Side-chain changes in a minibinder against an HDIG domain protein

The target was a putative nucleotidyltransferase with an HDIG domain from Thermoanaerobacteraceae.

Target sequence, possibly a single domain: MESTKERMISLKHLIAAASTTNIQEELKQHQMRVSKICEKIARVLKMHYDSMVELLMAAQLHDIGKLWIPQQILDKPEKLDEKEMKIIKRHVFYGYEYVKSKKMNSSIAEAVLYHHERFDGKGYIGLKSKEIPLFSRIIAVADAFDAMTNDRPYRKALSLEEAVEEIKKNSGTQFDPEIADTFIKLGVYKINK

Starting binder: NDIEKAIDVIKETFKALKSIIKDILKYLKKDKNSSDDKKEESKEEAKELLEILKELRDELMYLLVIAFIFDPDEAEILLPLIRFLYRR

In silico complex, binder last:
């Protein structure tokens, strides 16, 4: 292991091995895509890099609570009924408790807990407007965009333009208008999937 | 079990990472104690190793996340490096 390139390849393989032994690949990839979108939003907001790293940690953990949701509900090819929806909503609480049990800043656990809150207060828990942590308001936009732009078993992905238009339509209701405006300002040519 | 395997791989990854950081510091130390020609060579070697870390920034960010899950003491050591790589 002598050359710089050989050392890079070896370190990359070690990181990949550490990555694949712990978390379902589909969940990991979703969280990583959401994290990349969050980074782009955070840079436009001129977020300090200390806070940005915490935001990215929260984004990469936001759906970790799905490890405790029955897979048949997660993989259901049909619309969920009211009971199934109630079960899926628990992932924010499971994720919060899991992250809280670790040696991470509490802002990360709170960001996970509230990432399905709506700016209009009609989210999972009922926080509204600026009561919702900033990290959660950013993740909410990035998560929704990723969900709209990736194929599902029973539904094709929207185009990038269609997904941006949906976020625009829901500015001030589902999404913090400042965060939504920041995301729209990035435009389809900067979002790179 | 799977948790123990994850911890072992994380520790192995940290050993490799620490070795790269140690070599960067070693080359910077040579720069202080060496002739001008050797100072330039040591700067270039340190730069190459730092480029490895920059190239793997996103992967190292993910490693930070899983390290906090499984080996938080090692994660605390990694955190300053990750913050440095995200400075812009």

All structures and outcomes here were computed, and none was confirmed by experiment.

The first candidate made T13E and D73N in the starting binder. T13 had touched target L14 and I15 and hydrogen-bonded to the L14 backbone, while D73 grazed target K103. The pair was predicted to bind worse. E13 kept only the side-on contact with L14 and N73 had no steady partner, so the lost hydrogen bond may have mattered. The starting binder remained the template, meaning the best design so far, on which each candidate was built.

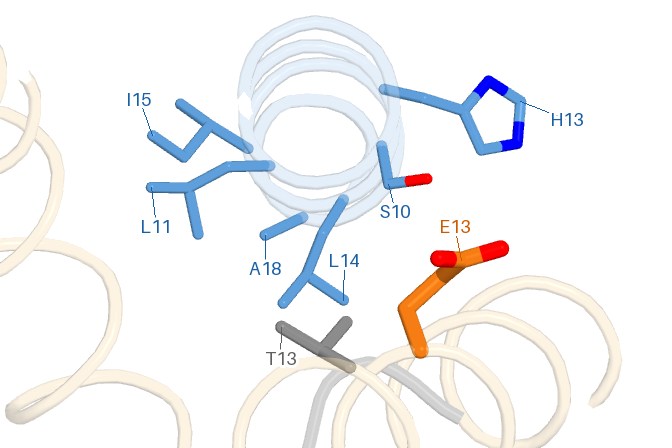
T13E near target L14 and I15, with the old side chain gray, the new one orange and target residues blue. Dashes in these pictures mark polar contacts in a single prediction; the text counts only contacts that most of the models share.

Next came A6R and F68Y. A6 had brushed target T21 and N22, and F68 lay against target M57, K103 and M104. Predicted binding was better, and both changes entered the template. R6 reached target T21 and hydrogen-bonded to the T20 backbone, while Y68 kept the same neighbours. Arginine's reach into that loop is a plausible cause, though neither change was tested alone.

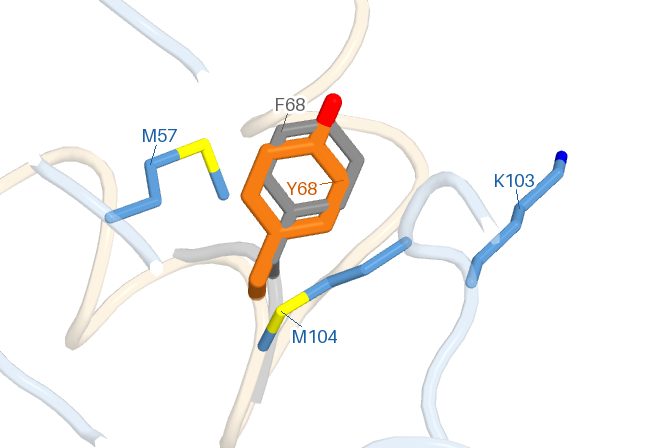
F68Y beside target M57, K103 and M104.

Y62Q and I69F replaced a tyrosine resting on target S19, K28 and M32, and an isoleucine that touched target Y98 and made a backbone hydrogen bond with K102. This candidate was predicted to bind worse. Q62 retained only M32, and F69 met more residues but lost the hydrogen bond. Its added bulk apparently did not make up for those losses.

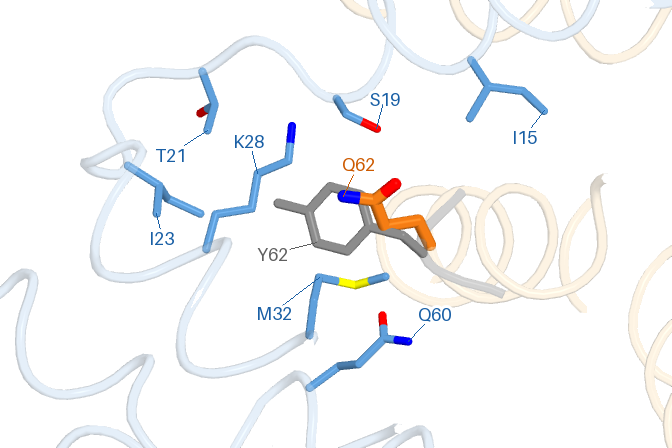
Y62Q with target S19, K28 and M32.

A16F was paired with S19H. A16 had scarcely reached target L11 and L14, and binder S19 hydrogen-bonded to target R7. Predicted binding was about the same, so the template stood. F16 spread over target R7, S10, L11 and L14, whereas H19 lost the bond, so a gain and a loss may have cancelled.

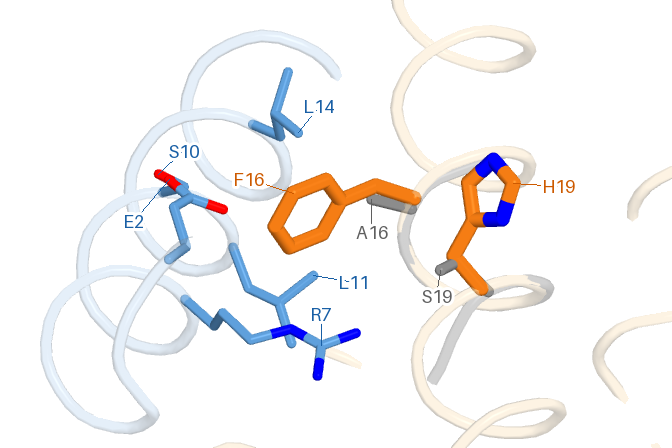
A16F and S19H near target R7, S10, L11 and L14.

V9L and L17I altered residues touching target A17 and A18, and target L11, respectively. The result was predicted to bind better and became the template. Both new side chains kept the old partners, so the contacts do not explain the gain, although a subtly better hydrophobic fit is possible.

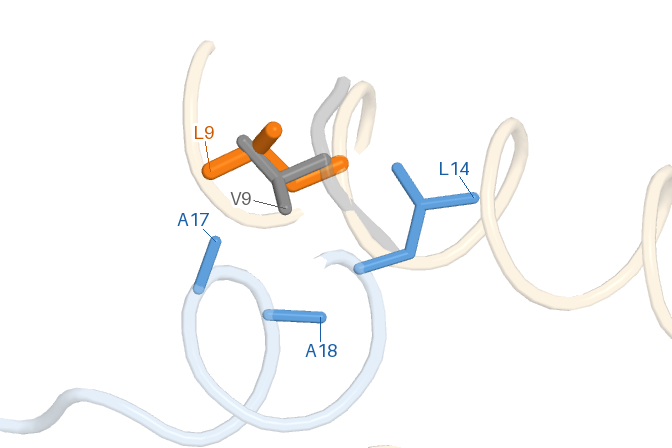
V9L beside target L14, A17 and A18.

In the candidate with E12M and I66F, the old glutamate had leaned on target L14 and the isoleucine on target S19 and T21. Binding was predicted to be worse. M12 still met L14, and F66 added target T20. A large ring may suit these small polar residues poorly, but the contacts give no clear cause.

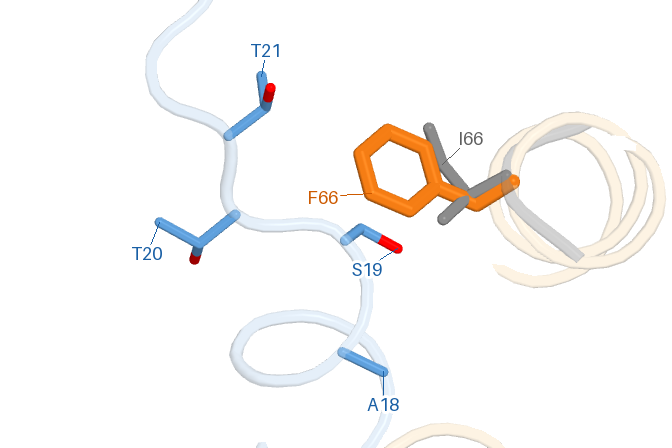
I66F against target S19, T20 and T21.

I20M and L56E followed. I20 had only skimmed target R7 and L11, while binder L56 sat against target L11, K12 and I15. The prediction was for far worse binding. M20 settled against R7 and L11, and E56 formed a salt bridge with K12 but left L11. The ion pair probably could not repay the cost of putting a carboxylate in a hydrophobic patch.

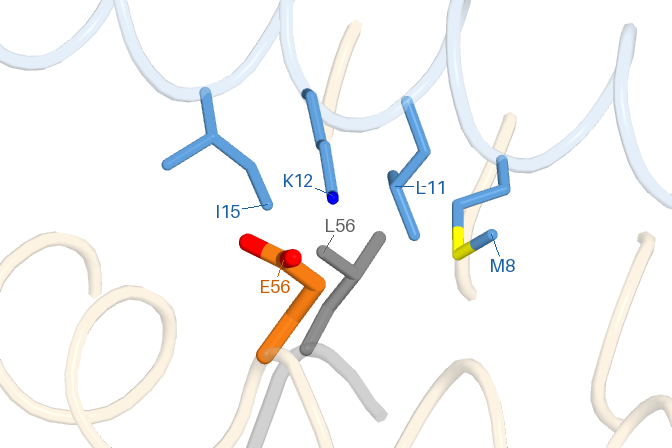
L56E among target L11, K12 and I15.

On the third helix, R83K accompanied Y86E. R83 had formed salt bridges with target D50 and E54, and Y86 touched target E39, V53 and L56, with a backbone hydrogen bond to R43. This version was predicted to bind far worse. K83 lost the E54 bridge, and E86 paired with R43 but sat near the negative E39. Repulsion, the missing ring and the lost bridge could all have contributed.

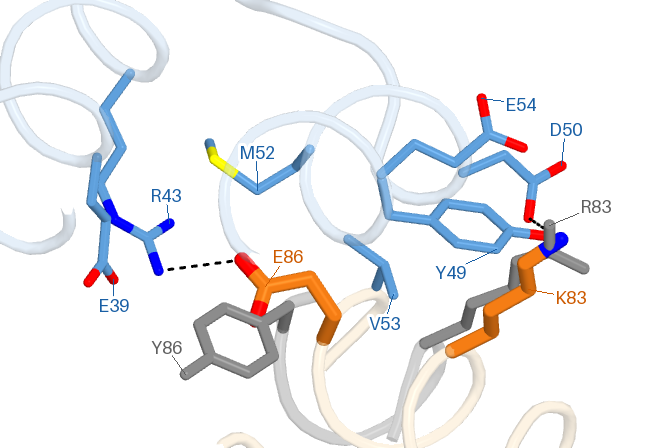
Y86E and R83K with target E39, R43, D50, V53 and E54.

S19T and I52E changed the serine bonded to target R7 and an isoleucine lying on target T4 and M8. Modelled binding got worse. T19 touched R7 without the hydrogen bond, and E52 turned to a salt bridge with target K12. Binder T13 also lost its hydrogen bond, suggesting a wider shift in the fit.

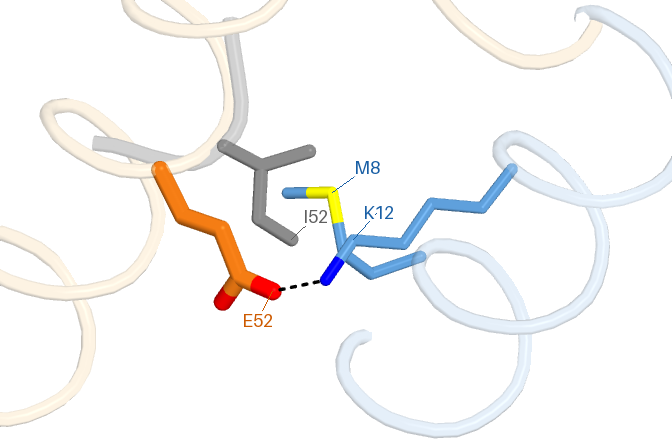
I52E near target M8 and K12, with the old binder overlaid on the new pose.

I52F, at the same T4 and M8 site, came with E59Y, where the glutamate had touched target I15. Together they were predicted to bind worse. F52 left T4 for target L11 and K12 while keeping M8, and Y59 added target M32. Binder L56 lost K12 and binder Y62 lost M32, so the new rings may have displaced their neighbours.

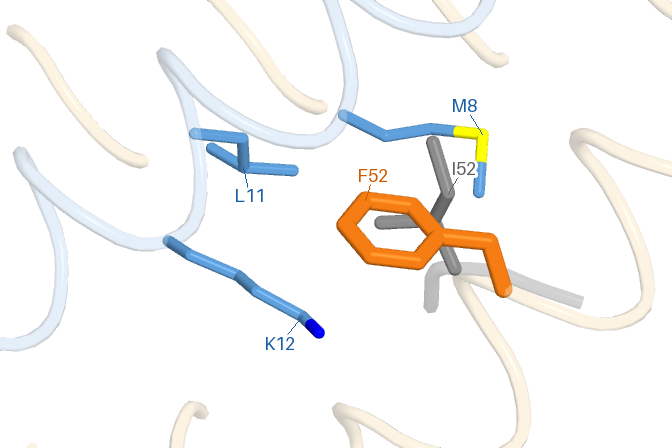
I52F with target M8, L11 and K12, the old binder superimposed on the new pose.

Another candidate combined L56E and E59Y, both at positions that had touched target I15. It was expected to bind far worse. Y59 again reached target M32, but E56 held only I15, with no salt bridge. Two large drops sharing L56E point to a need for a nonpolar residue there, without isolating it.

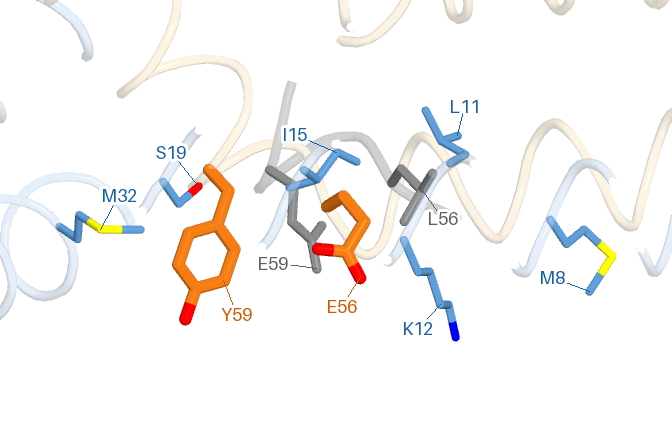
L56E and E59Y near target L11, K12, I15 and M32.

I52F was then tried with Y62F, at the sites contacting target T4 and M8, and target S19, K28 and M32. Predicted binding came out worse. F52 again moved toward target L11 and K12, and F62 traded M32 for target T21 and Q60. Binder L56 lost L11 and I15, which may reflect crowding by F52.

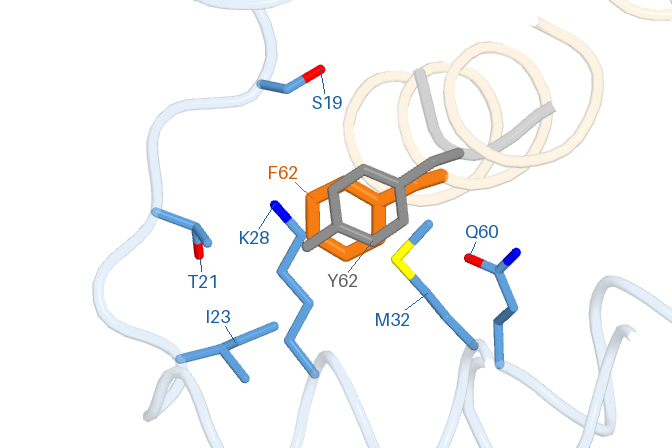
Y62F among target S19, T21, K28, M32 and Q60.

Y62S and L63E removed that same tyrosine and a leucine touching target I15. The candidate was predicted to bind far worse. S62 hardly reached the target, and E63 met target A18 instead of I15. Losing a broad ring while adding charge beside nonpolar residues likely undermined the middle of the interface.

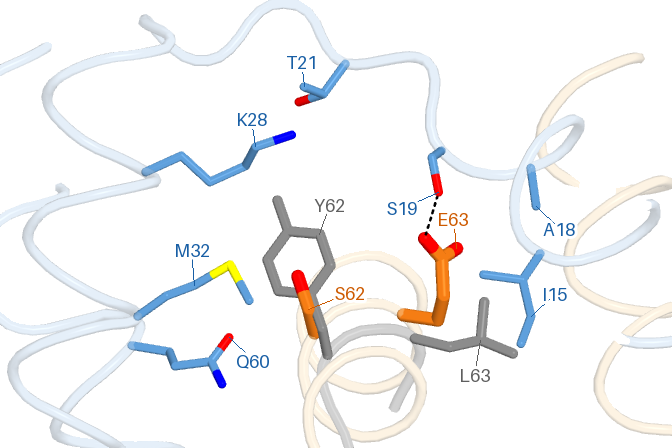
Y62S and L63E near target I15, A18, M32 and Q60.

With I20N and L60D, the original residues had lightly touched target R7 and L11 and rested on target I15, respectively. Far worse binding was predicted. N20 hydrogen-bonded to R7, binder S19 lost its own bond there, and D60 had no stable contact. Aspartate is short and costly to strip of water, probably making it a poor neighbour for I15.

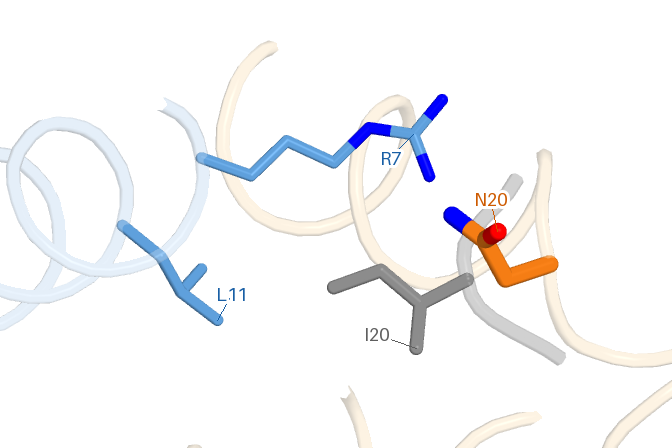
I20N beside target R7 and L11.

R6M and M61A replaced the arginine bonded to the target T20 backbone and a methionine lying across target V53, L56 and M57. The design was predicted to bind worse. M6 touched target A18 and T20 without a hydrogen bond, and A61 only grazed target Q60. Either the missing bond or the uncovered hydrophobic patch could account for it.

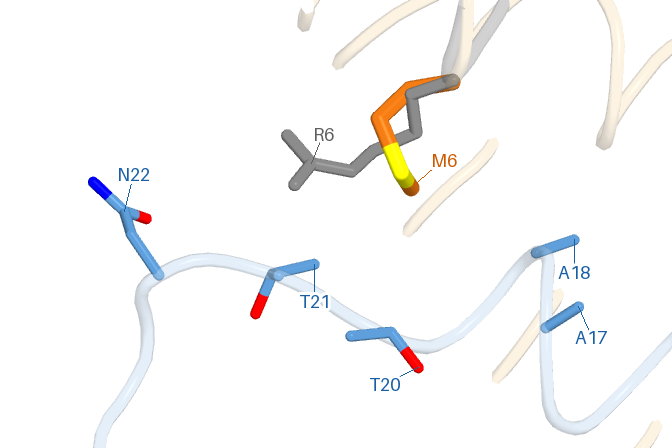
R6M near target A18 and T20.

T13W and D58I exchanged the threonine bonded to the target L14 backbone and an aspartate that paired with target K36, close to E39. Computed binding was far worse. W13 touched target L14, I15 and A18, and I58 met target M32 and K36, with a backbone hydrogen bond to Q60. The original hydrogen bond and salt bridge were both gone, and greasier contacts seemingly could not replace them.

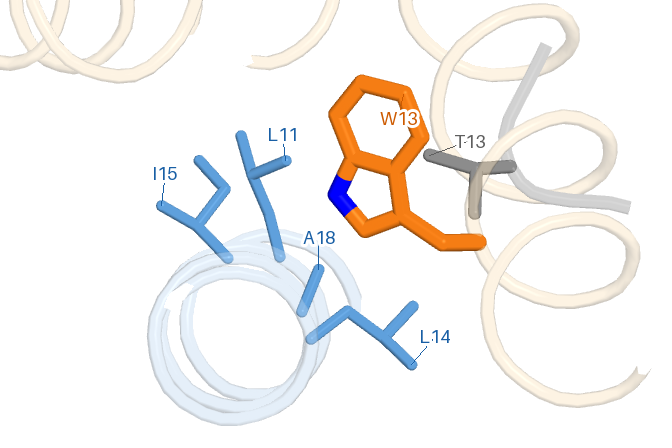
T13W against target L14, I15 and A18.

E12Q and I52Y altered residues lying on target L14, and on target T4 and M8. This pair was predicted to bind worse. Q12 kept L14, while Y52 hydrogen-bonded to the M8 backbone but lost T4. Binder L56 and E59 both came off target I15, again suggesting that a ring at 52 disturbed nearby packing.

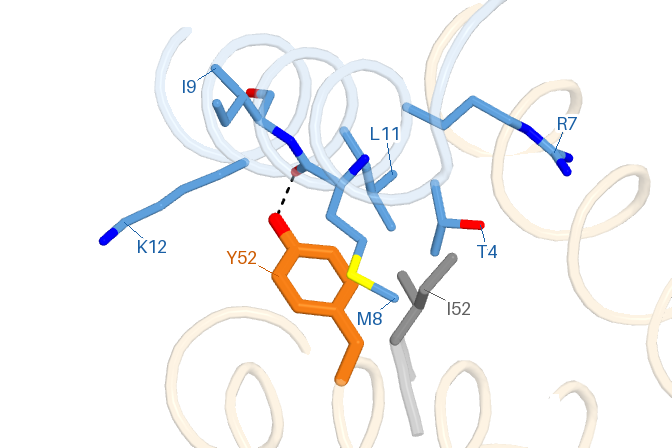
I52Y near target T4, M8 and K12.

The best design overall carried A6R, V9L, L17I and F68Y. It was predicted to bind better than the start, with a confidently modelled interface.

Final binder: NDIEKRIDLIKETFKAIKSIIKDILKYLKKDKNSSDDKKEESKEEAKELLEILKELRDELMYLLVIAYIFDPDEAEILLPLIRFLYRR

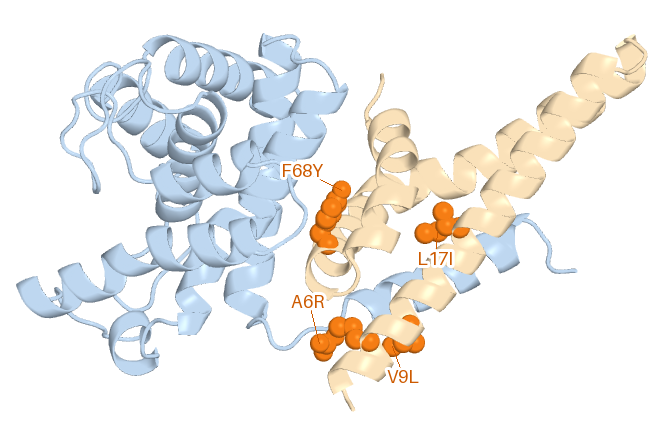
The final complex, with the target pale blue, the binder pale orange and side chains that differ from the start as orange spheres.

For this target, the predictions favored aliphatic side chains along the helix bearing M8, L11, I15 and A18, supplied by binder L9, I17, I52, L56, L60 and L63. Binder M61 covered the patch around target V53 and M57, and tyrosines suited binder positions 62, 68 and 86. Around that packing, the favored polar pairings were binder R6 with the target T20 backbone, T13 with the L14 backbone, S19 with R7, D58 with K36, and R83 with D50 and E54.

The predictions argued against acids at binder positions 56, 60, 63 and 86, rings or glutamate at 52, shrinking 61 or 62, and giving up the hydrogen bond at 13. Because changes always came in pairs, each single-position preference remains an inference.